# A nanobody against the helix and sheet edge of TdcF

The surface this nanobody covers on the bacterial protein TdcF consists of a helix, the β-strand beside it and the short loops that follow each. It offers a mixture of nonpolar side chains, charged groups and exposed backbone. All structures and outcomes described here are computed predictions, and none has been measured in the laboratory.

Target sequence: MGEKLDITEQTKKCFAHLQNVMDETELTFDDLVKVNVYLTSMQHFKAMNAVYEQAFAAPYPARTCVAVLELPLDADVEIECIAKKS

Starting nanobody sequence: EVQLVESGGGLVQPGGSLRLSCAASGFTFSDYYIGWFRQAPGQEREFVALIDSSGDDTDYSDSAKGRFTISRDNAKNTVYLQMNSLKPEDTGVYFCAASKYITLTPRGLELDYWGQGTQVTVSS

Backbone model:
């Protein structure tokens, strides 16, 4: 059984996955207008946010970050985005 | 009410072609992305093609590139998927979907409105 990734690595994988999805549609991080971050505890916020702020530059998308009871596949971080090409 | 109605599915031999159509109503068609997705039995729905509101930008999954072409006619509120060089692995229910904004999830692209689907079967 492999080790569960820490919050920093889980967050990095979330952005890597989003990048893969965006590559199929020529979307970039600049096209994101809303980011929703779901955590299994707000104690994860600092580690998540340190990675998050490296992924974006101004102008930043709107963000919602909340704690939820649990996430699929025993994850502690899930990120989804809304995009619109200009 | 929003409606998306797919048509043009059927049985075709490997190497054959089909043209799917999606007729839309109930929203301002020219403001929306339109996509095609497909689902084989027991599998998750997968992305096939996406076209922006003007028709100028098109995007394809790796399995569709070079074989499938998405297009739209905003005057007729219709989107098309021309499928060439069909293979047995292209078999599935093909769904048209529409959205003003694109939602990116861990499972891929999600769109707001979905049609009922049209069956495409590629069988030798």
């Amino acid at each position: 059984m492999g080790e569960k990734l820490d919050i920093t690595e889980q967050t990095k994988k979330c952005f890597a996955h989003l990048q893969n999805v965006m590559d199929e549609t020529e979307l970039t991080f600049d096209d994101l207008v809303k980011v929703n971050v779901y955590l299994t505890s707000m104690q994860h916020f600092k580690a998540m946010n340190a990675v998050y702020e490296q992924a974006f530059a101004a102008p930043y998308p709107a963000r919602t970050c909340v704690a939820v009871l649990e996430l699929p596949l025993d994850a502690d971080v899930e990120i989804e985005c809304i995009a619109k090409k200009s | 009410e929003v409606q998306l109605v797919e048509s043009g599915g059927g049985l075709v031999q490997p190497g054959g072609s089909l043209r799917l159509s999606c007729a839309a109503s109930g929203f301002t068609f020219s403001d929306y992305y339109i996509g095609w997705f497909r689902q084989a039995p027991g599998q998750e729905r997968e992305f096939v093609a996406l076209i922006d509101s003007s028709g100028d930008d098109t995007d394809y999954s790796d399995s569709a590139k070079g074989r499938f072409t998405i297009s739209r006619d905003n005057a007729k509120n219709t989107v098309y998927l021309q499928m060439n060089s069909l293979k047995p692995e292209d078999t599935g229910v093909y769904f048209c979907a529409a959205s003003k904004y694109i939602t990116l999830t861990p499972r891929g692209l999600e769109l707001d409105y979905w049609g009922q689907g049209t069956q495409v079967t590629v069988s030798s």

Numbering runs sequentially along each chain, without an antibody scheme. Each trial mutates the best binder so far, called the parent, and is judged against it.

## The middle of CDR3

Carrying Leu104Phe + Leu109Tyr, the binder is predicted to bind less well than the starting design. Both mutations replace a CDR3 leucine with an aromatic residue. Neither design can be placed reliably on the target, so contacts cannot explain the difference.

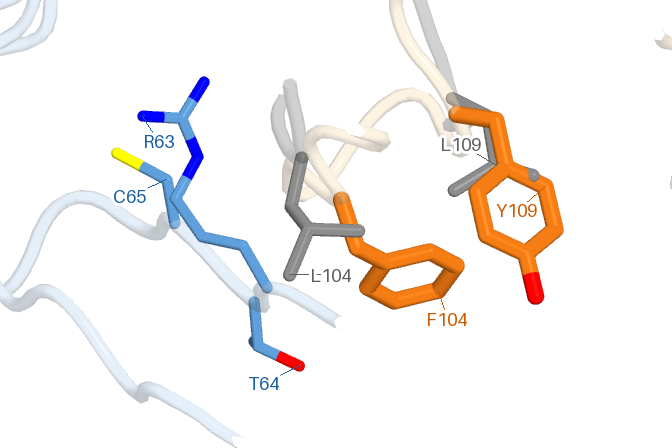
Leu104Phe + Leu109Tyr near target Arg63, Thr64 and Cys65, with the parent laid onto the new pose, old side chains gray, new ones orange and target residues blue. Only one of the repeated predictions is pictured each time, with dashes for its possible hydrogen bonds; the description keeps to bonds found in a majority of the models.

The Thr105Tyr + Arg107Glu variant is also expected to be less able to bind. It adds a ring and reverses a charge in the same loop, again without a dependable pose to interpret.

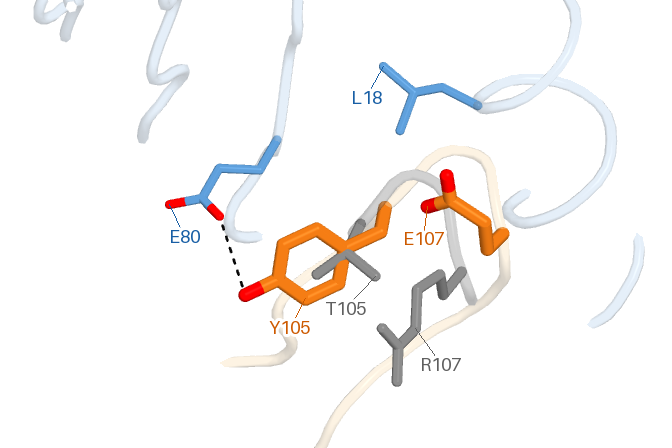
Thr105Tyr + Arg107Glu, with target Leu18 and Glu80.

Were the binder to take on Leu104Asp + Leu109Trp, the predicted result would be a loss of binding. The leucines now give way to an acid and a bulky indole. The placement remains uncertain, and the starting design stays as parent.

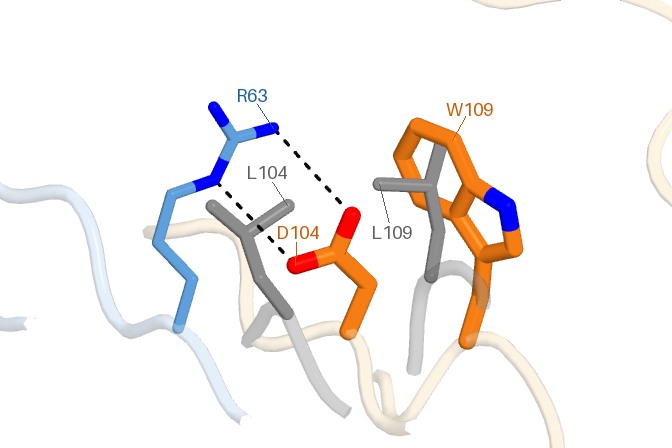
Leu104Asp + Leu109Trp near target Arg63, with the parent laid onto the new pose.

## The CDR2 flank

Ser53Glu is expected to strengthen the complex, and it is carried forward. The binder now has a well-defined pose, in which Glu53 just reaches target Lys84. A longer, negatively charged side chain plausibly suits that lysine, although so light a contact may not be the whole explanation.

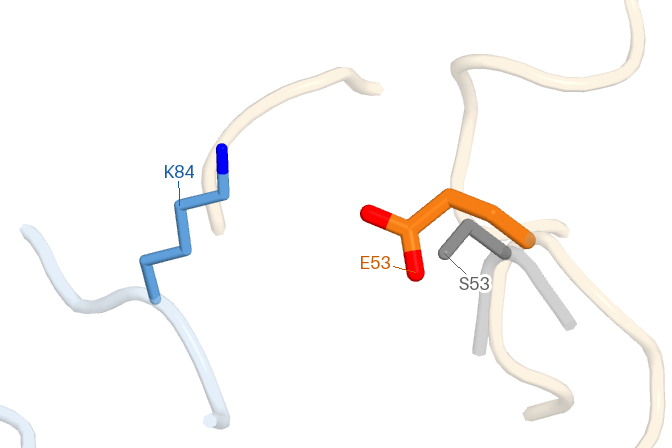
Ser53Glu beside target Lys84.

Under Leu50Tyr, the modelled interface becomes much weaker. The parent's Leu50 rests against target Thr25 at the end of the helix, whereas the variant has no reliable pose. The likely reading is that this spot accommodates a leucine but has too little room for a phenol ring.

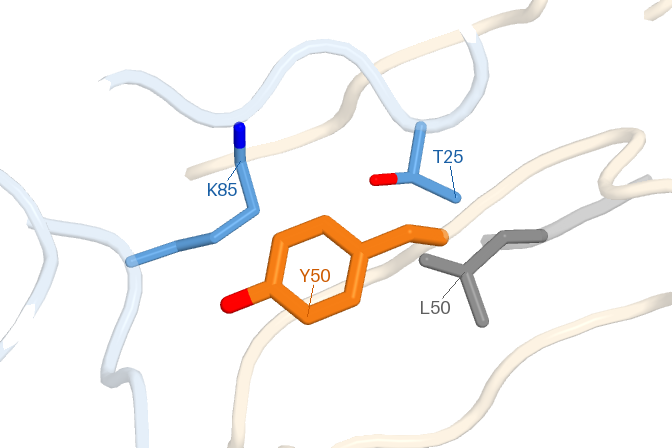
Leu50Tyr, with target Thr25 and Lys85.

## The strand edge and its neighbouring lysines

If Tyr101Phe + Thr105Leu is introduced, binding is predicted to weaken sharply. In the parent, Tyr101 lies against target Ile82 and Lys84, and Thr105 grazes target Glu80. Each mutation removes a hydroxyl, and the pose becomes uncertain, but we cannot tell which is responsible.

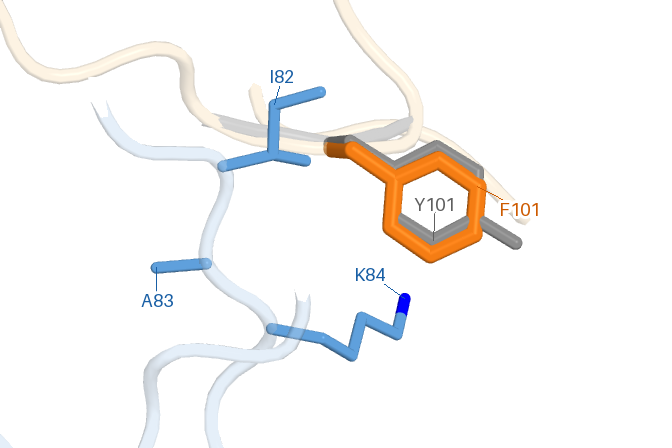
Tyr101Phe, with target Ile82, Ala83 and Lys84.

Carrying Lys100Glu + Leu104Val, the binder improves on its parent in predicted binding, and both mutations are kept alongside Glu53. Lys100 has no consistent partner, while Glu100 makes a backbone hydrogen bond to target Lys84; the charge reversal may also suit that lysine. Leu104 contacts target Met22, Leu27 and Cys81, whereas the shorter Val104 sits against Leu18, Val21 and Met22 on the target helix.

Both residues at position 104 form a main-chain hydrogen bond with target Cys81, and a β-branched valine may favor this strand-like pairing. The pair comes out ahead despite losing the contacts of binder Tyr33 with target Lys85 and binder Pro106 with target Glu78.

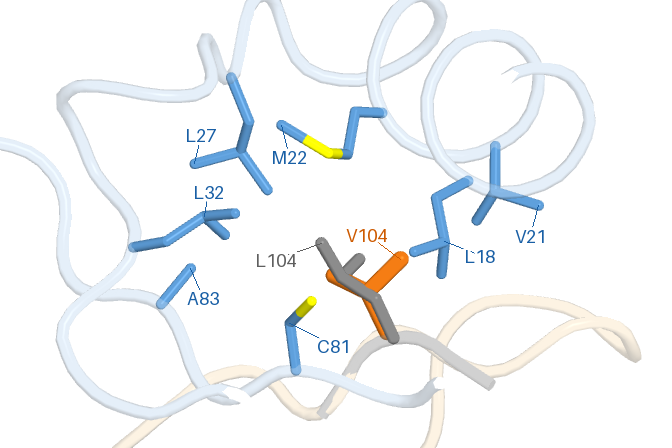
Leu104Val among target Leu18, Val21, Met22, Leu27 and Cys81.

The Ile102Phe + Thr105Arg variant is predicted to leave the binder less able to bind. Phe102 keeps the main-chain bond to target Ala83, but trades the isoleucine's packing on target Leu27 for Ala83 and Lys85. Arg105 forms a salt bridge with target Glu80, which threonine only brushes, and binder Tyr33, Val104 and Pro106 also gain contacts. These additions do not translate into a better design, perhaps because the nonpolar fit against target Leu27 matters more.

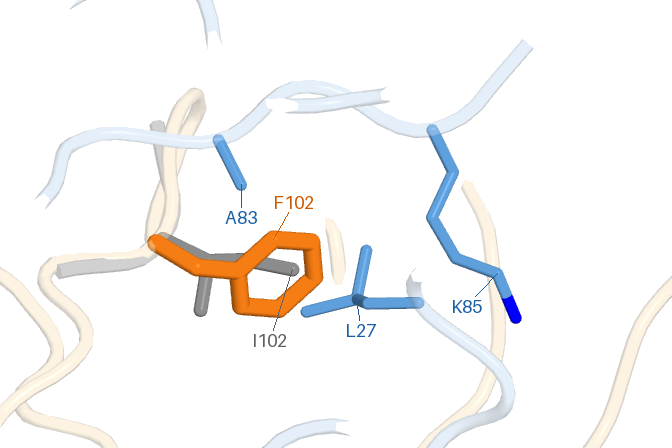
Ile102Phe, with target Leu27, Ala83 and Lys85.

Were the binder to take on Glu53Phe + Thr105Glu, we would expect a large loss of binding. In the current parent, Glu53 forms a salt bridge with target Lys84, which phenylalanine cannot make. Glu105 meanwhile puts an acid where threonine skims target Leu18, Val21 and Glu80. Lost attraction and new repulsion could both contribute to the lack of a settled pose.

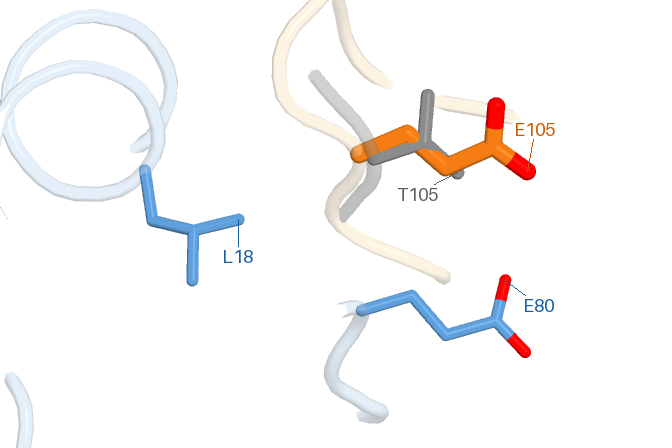
Thr105Glu, with target Leu18 and Glu80.

Ile102Met + Thr105Val is expected to weaken the complex. Met102 retains the packing on target Leu27 and the backbone bond to Ala83, Val105 makes the same glancing contacts as threonine, and binder Leu109 gains a contact with target Thr25. The contacts do not account for this loss.

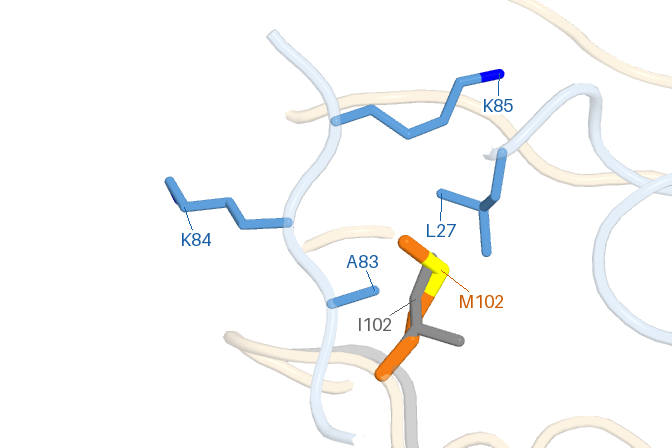
Ile102Met, with target Leu27, Ala83, Lys84 and Lys85.

Under Asp57Thr + Thr103Asp, the computed interface becomes far weaker, with no trustworthy pose. The first mutation removes the acid that forms a salt bridge with target Lys85. The second puts a charge where Thr103 lightly touches target Cys81 and Ile82. Net charge is unchanged, which suggests that placement matters: a carboxylate leaves a lysine partner and appears beside nonpolar groups.

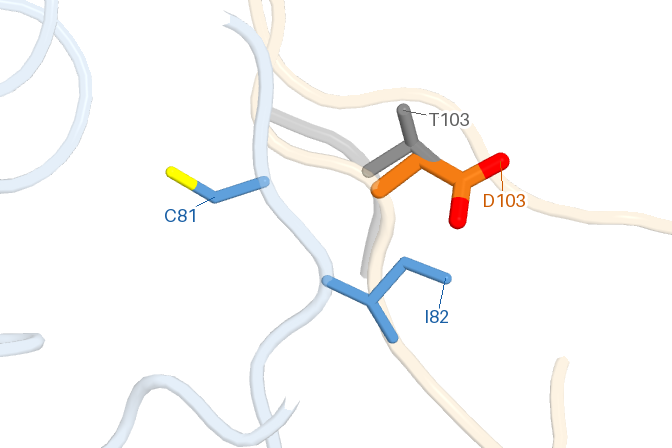
Thr103Asp beside target Cys81 and Ile82.

If Tyr101Asn + Thr103Ile is introduced, predicted binding weakens. Asn101 still meets target Ile82 but lacks the tyrosine's contact with Lys84, and Ile103 touches the strand as lightly as threonine does. Binder Leu50 and Ile102 also lose their packing on target Thr25 and Leu27, respectively. A broad ring at 101 may help seat the loop, although this pair does not isolate its effect.

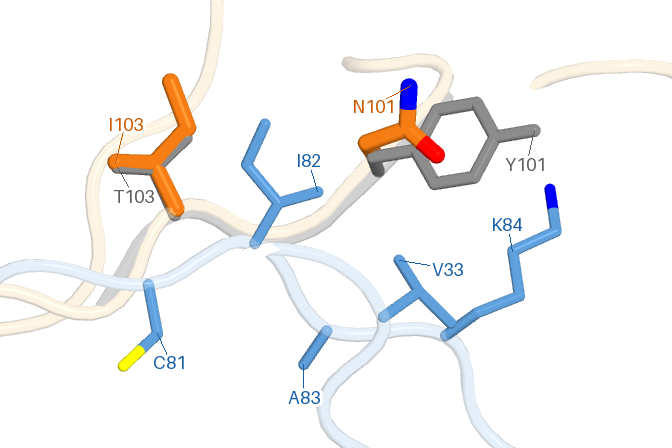
Tyr101Asn + Thr103Ile, with target Val33, Cys81, Ile82 and Lys84.

## CDR3 between helix and sheet

Carrying Ile102Met + Leu109Val, the binder is predicted to be greatly impaired relative to the parent. Met102 again preserves the isoleucine's contacts. Leu109 packs against target Val21, but the shorter Val109 only skims Val21, Thr25 and Leu27. Binder Val104 exchanges packing on target Leu18 for Cys81, and binder Tyr33 gains target Lys85. Looser coverage of the helix may contribute, though methionine appears in two unfavorable pairs and could share the blame.

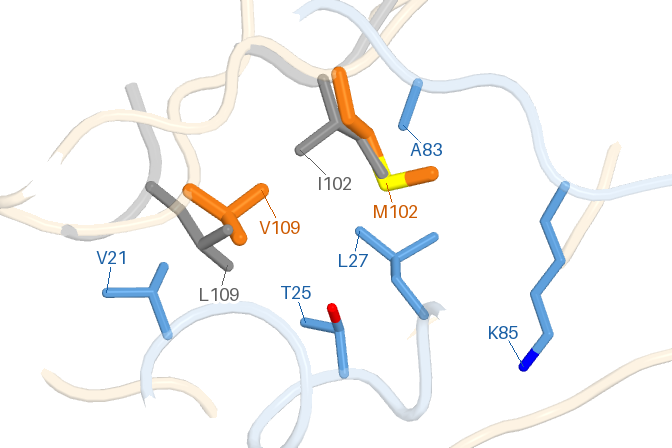
Ile102Met + Leu109Val, with target Val21, Thr25, Leu27 and Ala83.

The Thr105Tyr + Gly108Val variant is expected to be much less able to bind, and it cannot be placed with confidence. In the parent, both Thr105 and Gly108 lightly touch target Val21. The larger side chains may crowd the helix, or the loop may need a backbone shape that glycine adopts more easily.

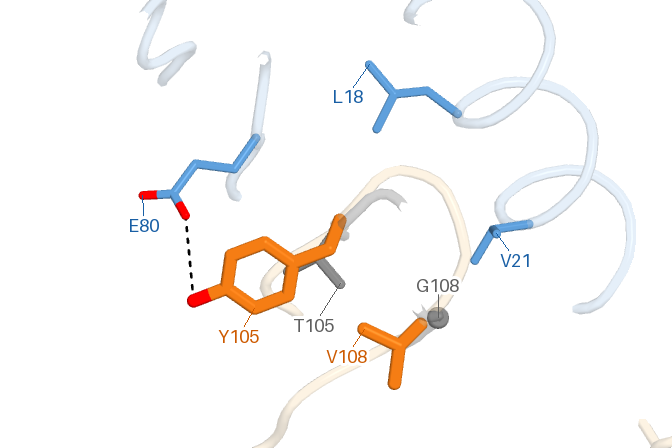
Thr105Tyr + Gly108Val, with target Leu18, Val21 and Glu80.

With Ile102Leu + Thr105Trp, the predicted result is an improvement in binding, and this variant becomes the parent. Leu102 keeps the packing on target Leu27 and the backbone bond to Ala83. Where threonine makes only glancing contacts, Trp105 lies across target Tyr38, Glu78 and Glu80.

Binder Thr103 now packs against target Ile82 and binder Pro106 against target Cys14 and Leu18, while binder Leu109 loses its contact with target Val21. The indole's wider coverage of the sheet is an attractive explanation, but the leucine may also help the loop settle.

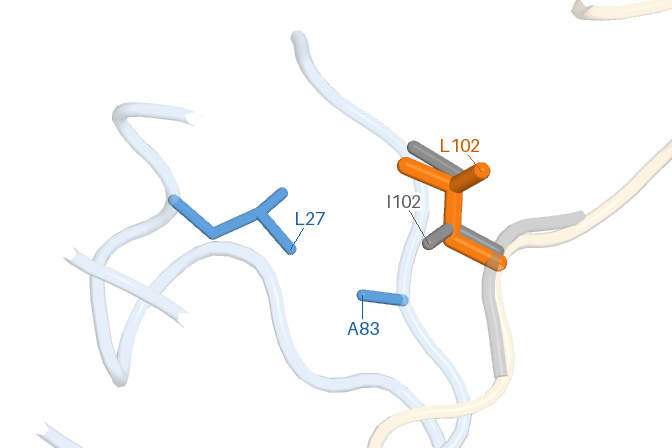
Ile102Leu, with target Leu27 and Ala83.

Glu100Asp + Tyr101Asp is expected to weaken the complex severely. In the parent, Glu100 makes its backbone bond to target Lys84, and Tyr101 spans target Val33, Ile82 and Lys84. The variant has no dependable pose. A small acid probably cannot replace the ring on this largely nonpolar patch, even with a lysine nearby, and shortening residue 100 may add to the cost.

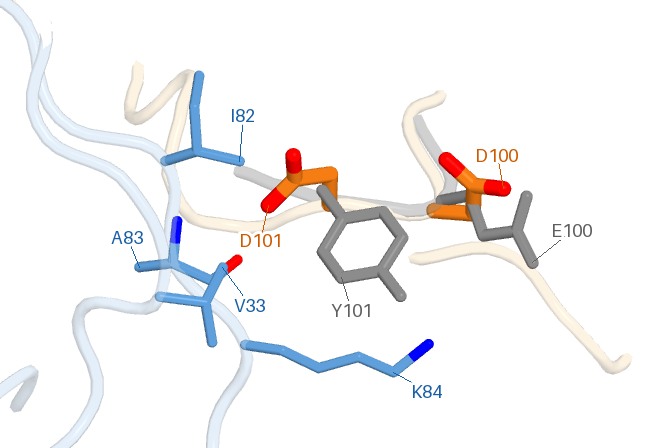
Glu100Asp + Tyr101Asp laid onto the parent's pose, with target Val33, Ile82, Ala83 and Lys84.

Under Val104Phe + Trp105Thr, the modelled interface becomes weaker. Phe104 keeps the backbone bond to target Cys81 but leaves Leu18 and extends toward Thr25 and Leu27. Thr105 retains only target Glu80 from the tryptophan's patch. Binder Asp57 and Pro106 gain contacts, while binder Phe47, Leu102 and Thr103 lose theirs with target Thr25, Leu27 and Ile82, respectively. The new ring may be displacing its neighbours, an effect we cannot separate from removal of the indole.

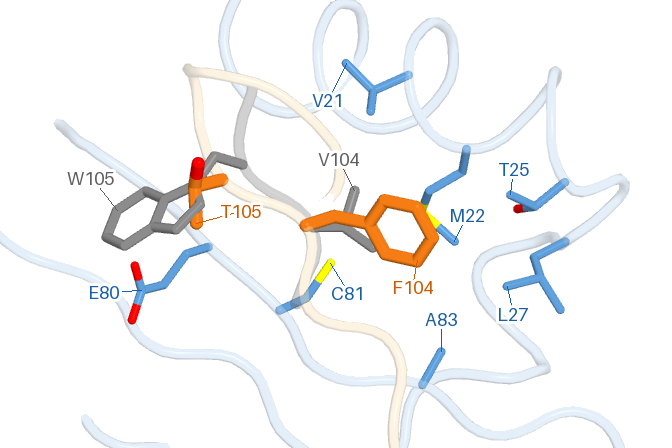
Val104Phe + Trp105Thr, with target Val21, Met22, Thr25, Leu27, Glu80 and Cys81.

If Trp105Thr + Pro106Val is introduced, binding is predicted to stay about the same, and the parent is retained. Thr105 gives up the broad sheet contact and merely brushes target Leu18, Val21 and Glu80. Val106 keeps the proline's contacts with target Cys14 and Leu18 and adds His17, while binder Val104 loses target Leu18. Either valine compensates for the missing tryptophan, or the indole contributes less than its footprint suggests.

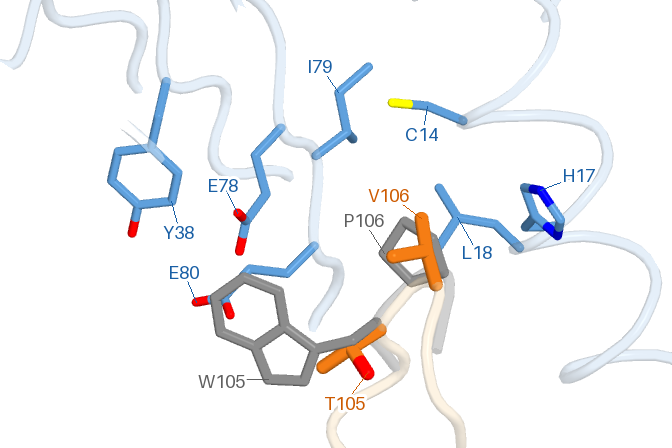
Trp105Thr + Pro106Val, with target Cys14, His17, Leu18, Tyr38, Glu78 and Glu80.

Carrying Leu102Phe, the binder is strongly impaired in predicted binding. Phe102 keeps the leucine's contact with target Leu27 and its backbone bond to Ala83, and adds packing on that alanine. Binder Tyr33 and Pro106 gain contacts too. However, binder Thr103 loses its packing on target Ile82, and binder Asp57 loses its salt bridge to target Lys85, along with an unfavorable approach to Glu26. This single mutation pins the loss on the ring, which probably disturbs the fit of the surrounding interface.

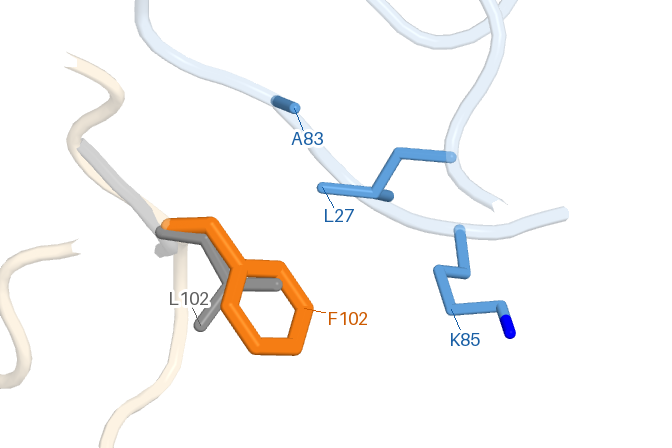
Leu102Phe, with target Leu27, Ala83 and Lys85.

## The interface as a whole

The best design carries Ser53Glu + Lys100Glu + Ile102Leu + Leu104Val + Thr105Trp. It is predicted to bind far better than the starting nanobody, through a confidently modelled interface.

Its sequence: EVQLVESGGGLVQPGGSLRLSCAASGFTFSDYYIGWFRQAPGQEREFVALIDESGDDTDYSDSAKGRFTISRDNAKNTVYLQMNSLKPEDTGVYFCAASEYLTVWPRGLELDYWGQGTQVTVSS

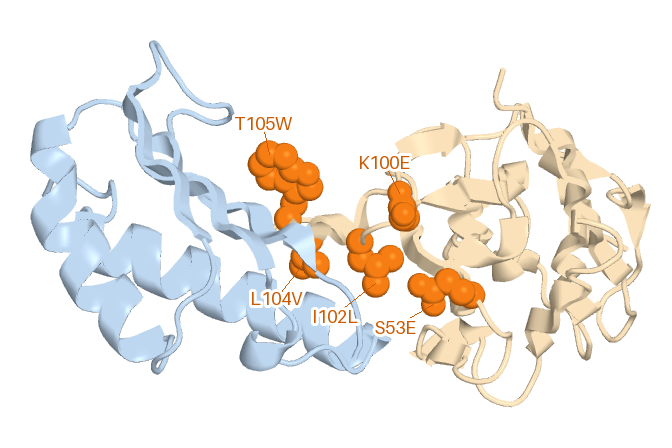
The whole final complex, with the target pale blue, the binder pale orange and the side chains that differ from the start as orange spheres.

The predictions favor a CDR3 that pairs with the target strand, with binder residues 102 and 104 making main-chain bonds to target Ala83 and Cys81. Their side chains do best when aliphatic and modest in size: Leu102 against target Leu27, and Val104 against the helix. Rings are accommodated on the sheet, with Tyr101 over target Val33, Ile82 and Lys84, and Trp105 over target Tyr38, Glu78 and Glu80, although Thr105 with Val106 does about as well. Binder Thr103 covers target Ile82, while binder Phe47, Leu50 and Pro106 rest on the helix.

At the rim, the predictions favor acids near the target's lysines: binder Glu53 and Glu100 by Lys84, and binder Asp57 and Asp59 by Lys85, despite nearby target Glu26. They argue most directly against tyrosine at binder position 50 and phenylalanine at 102. With the caution due to paired mutations, they also discourage phenylalanine at 104, small polar replacements for Tyr101, and acids at 103 to 105.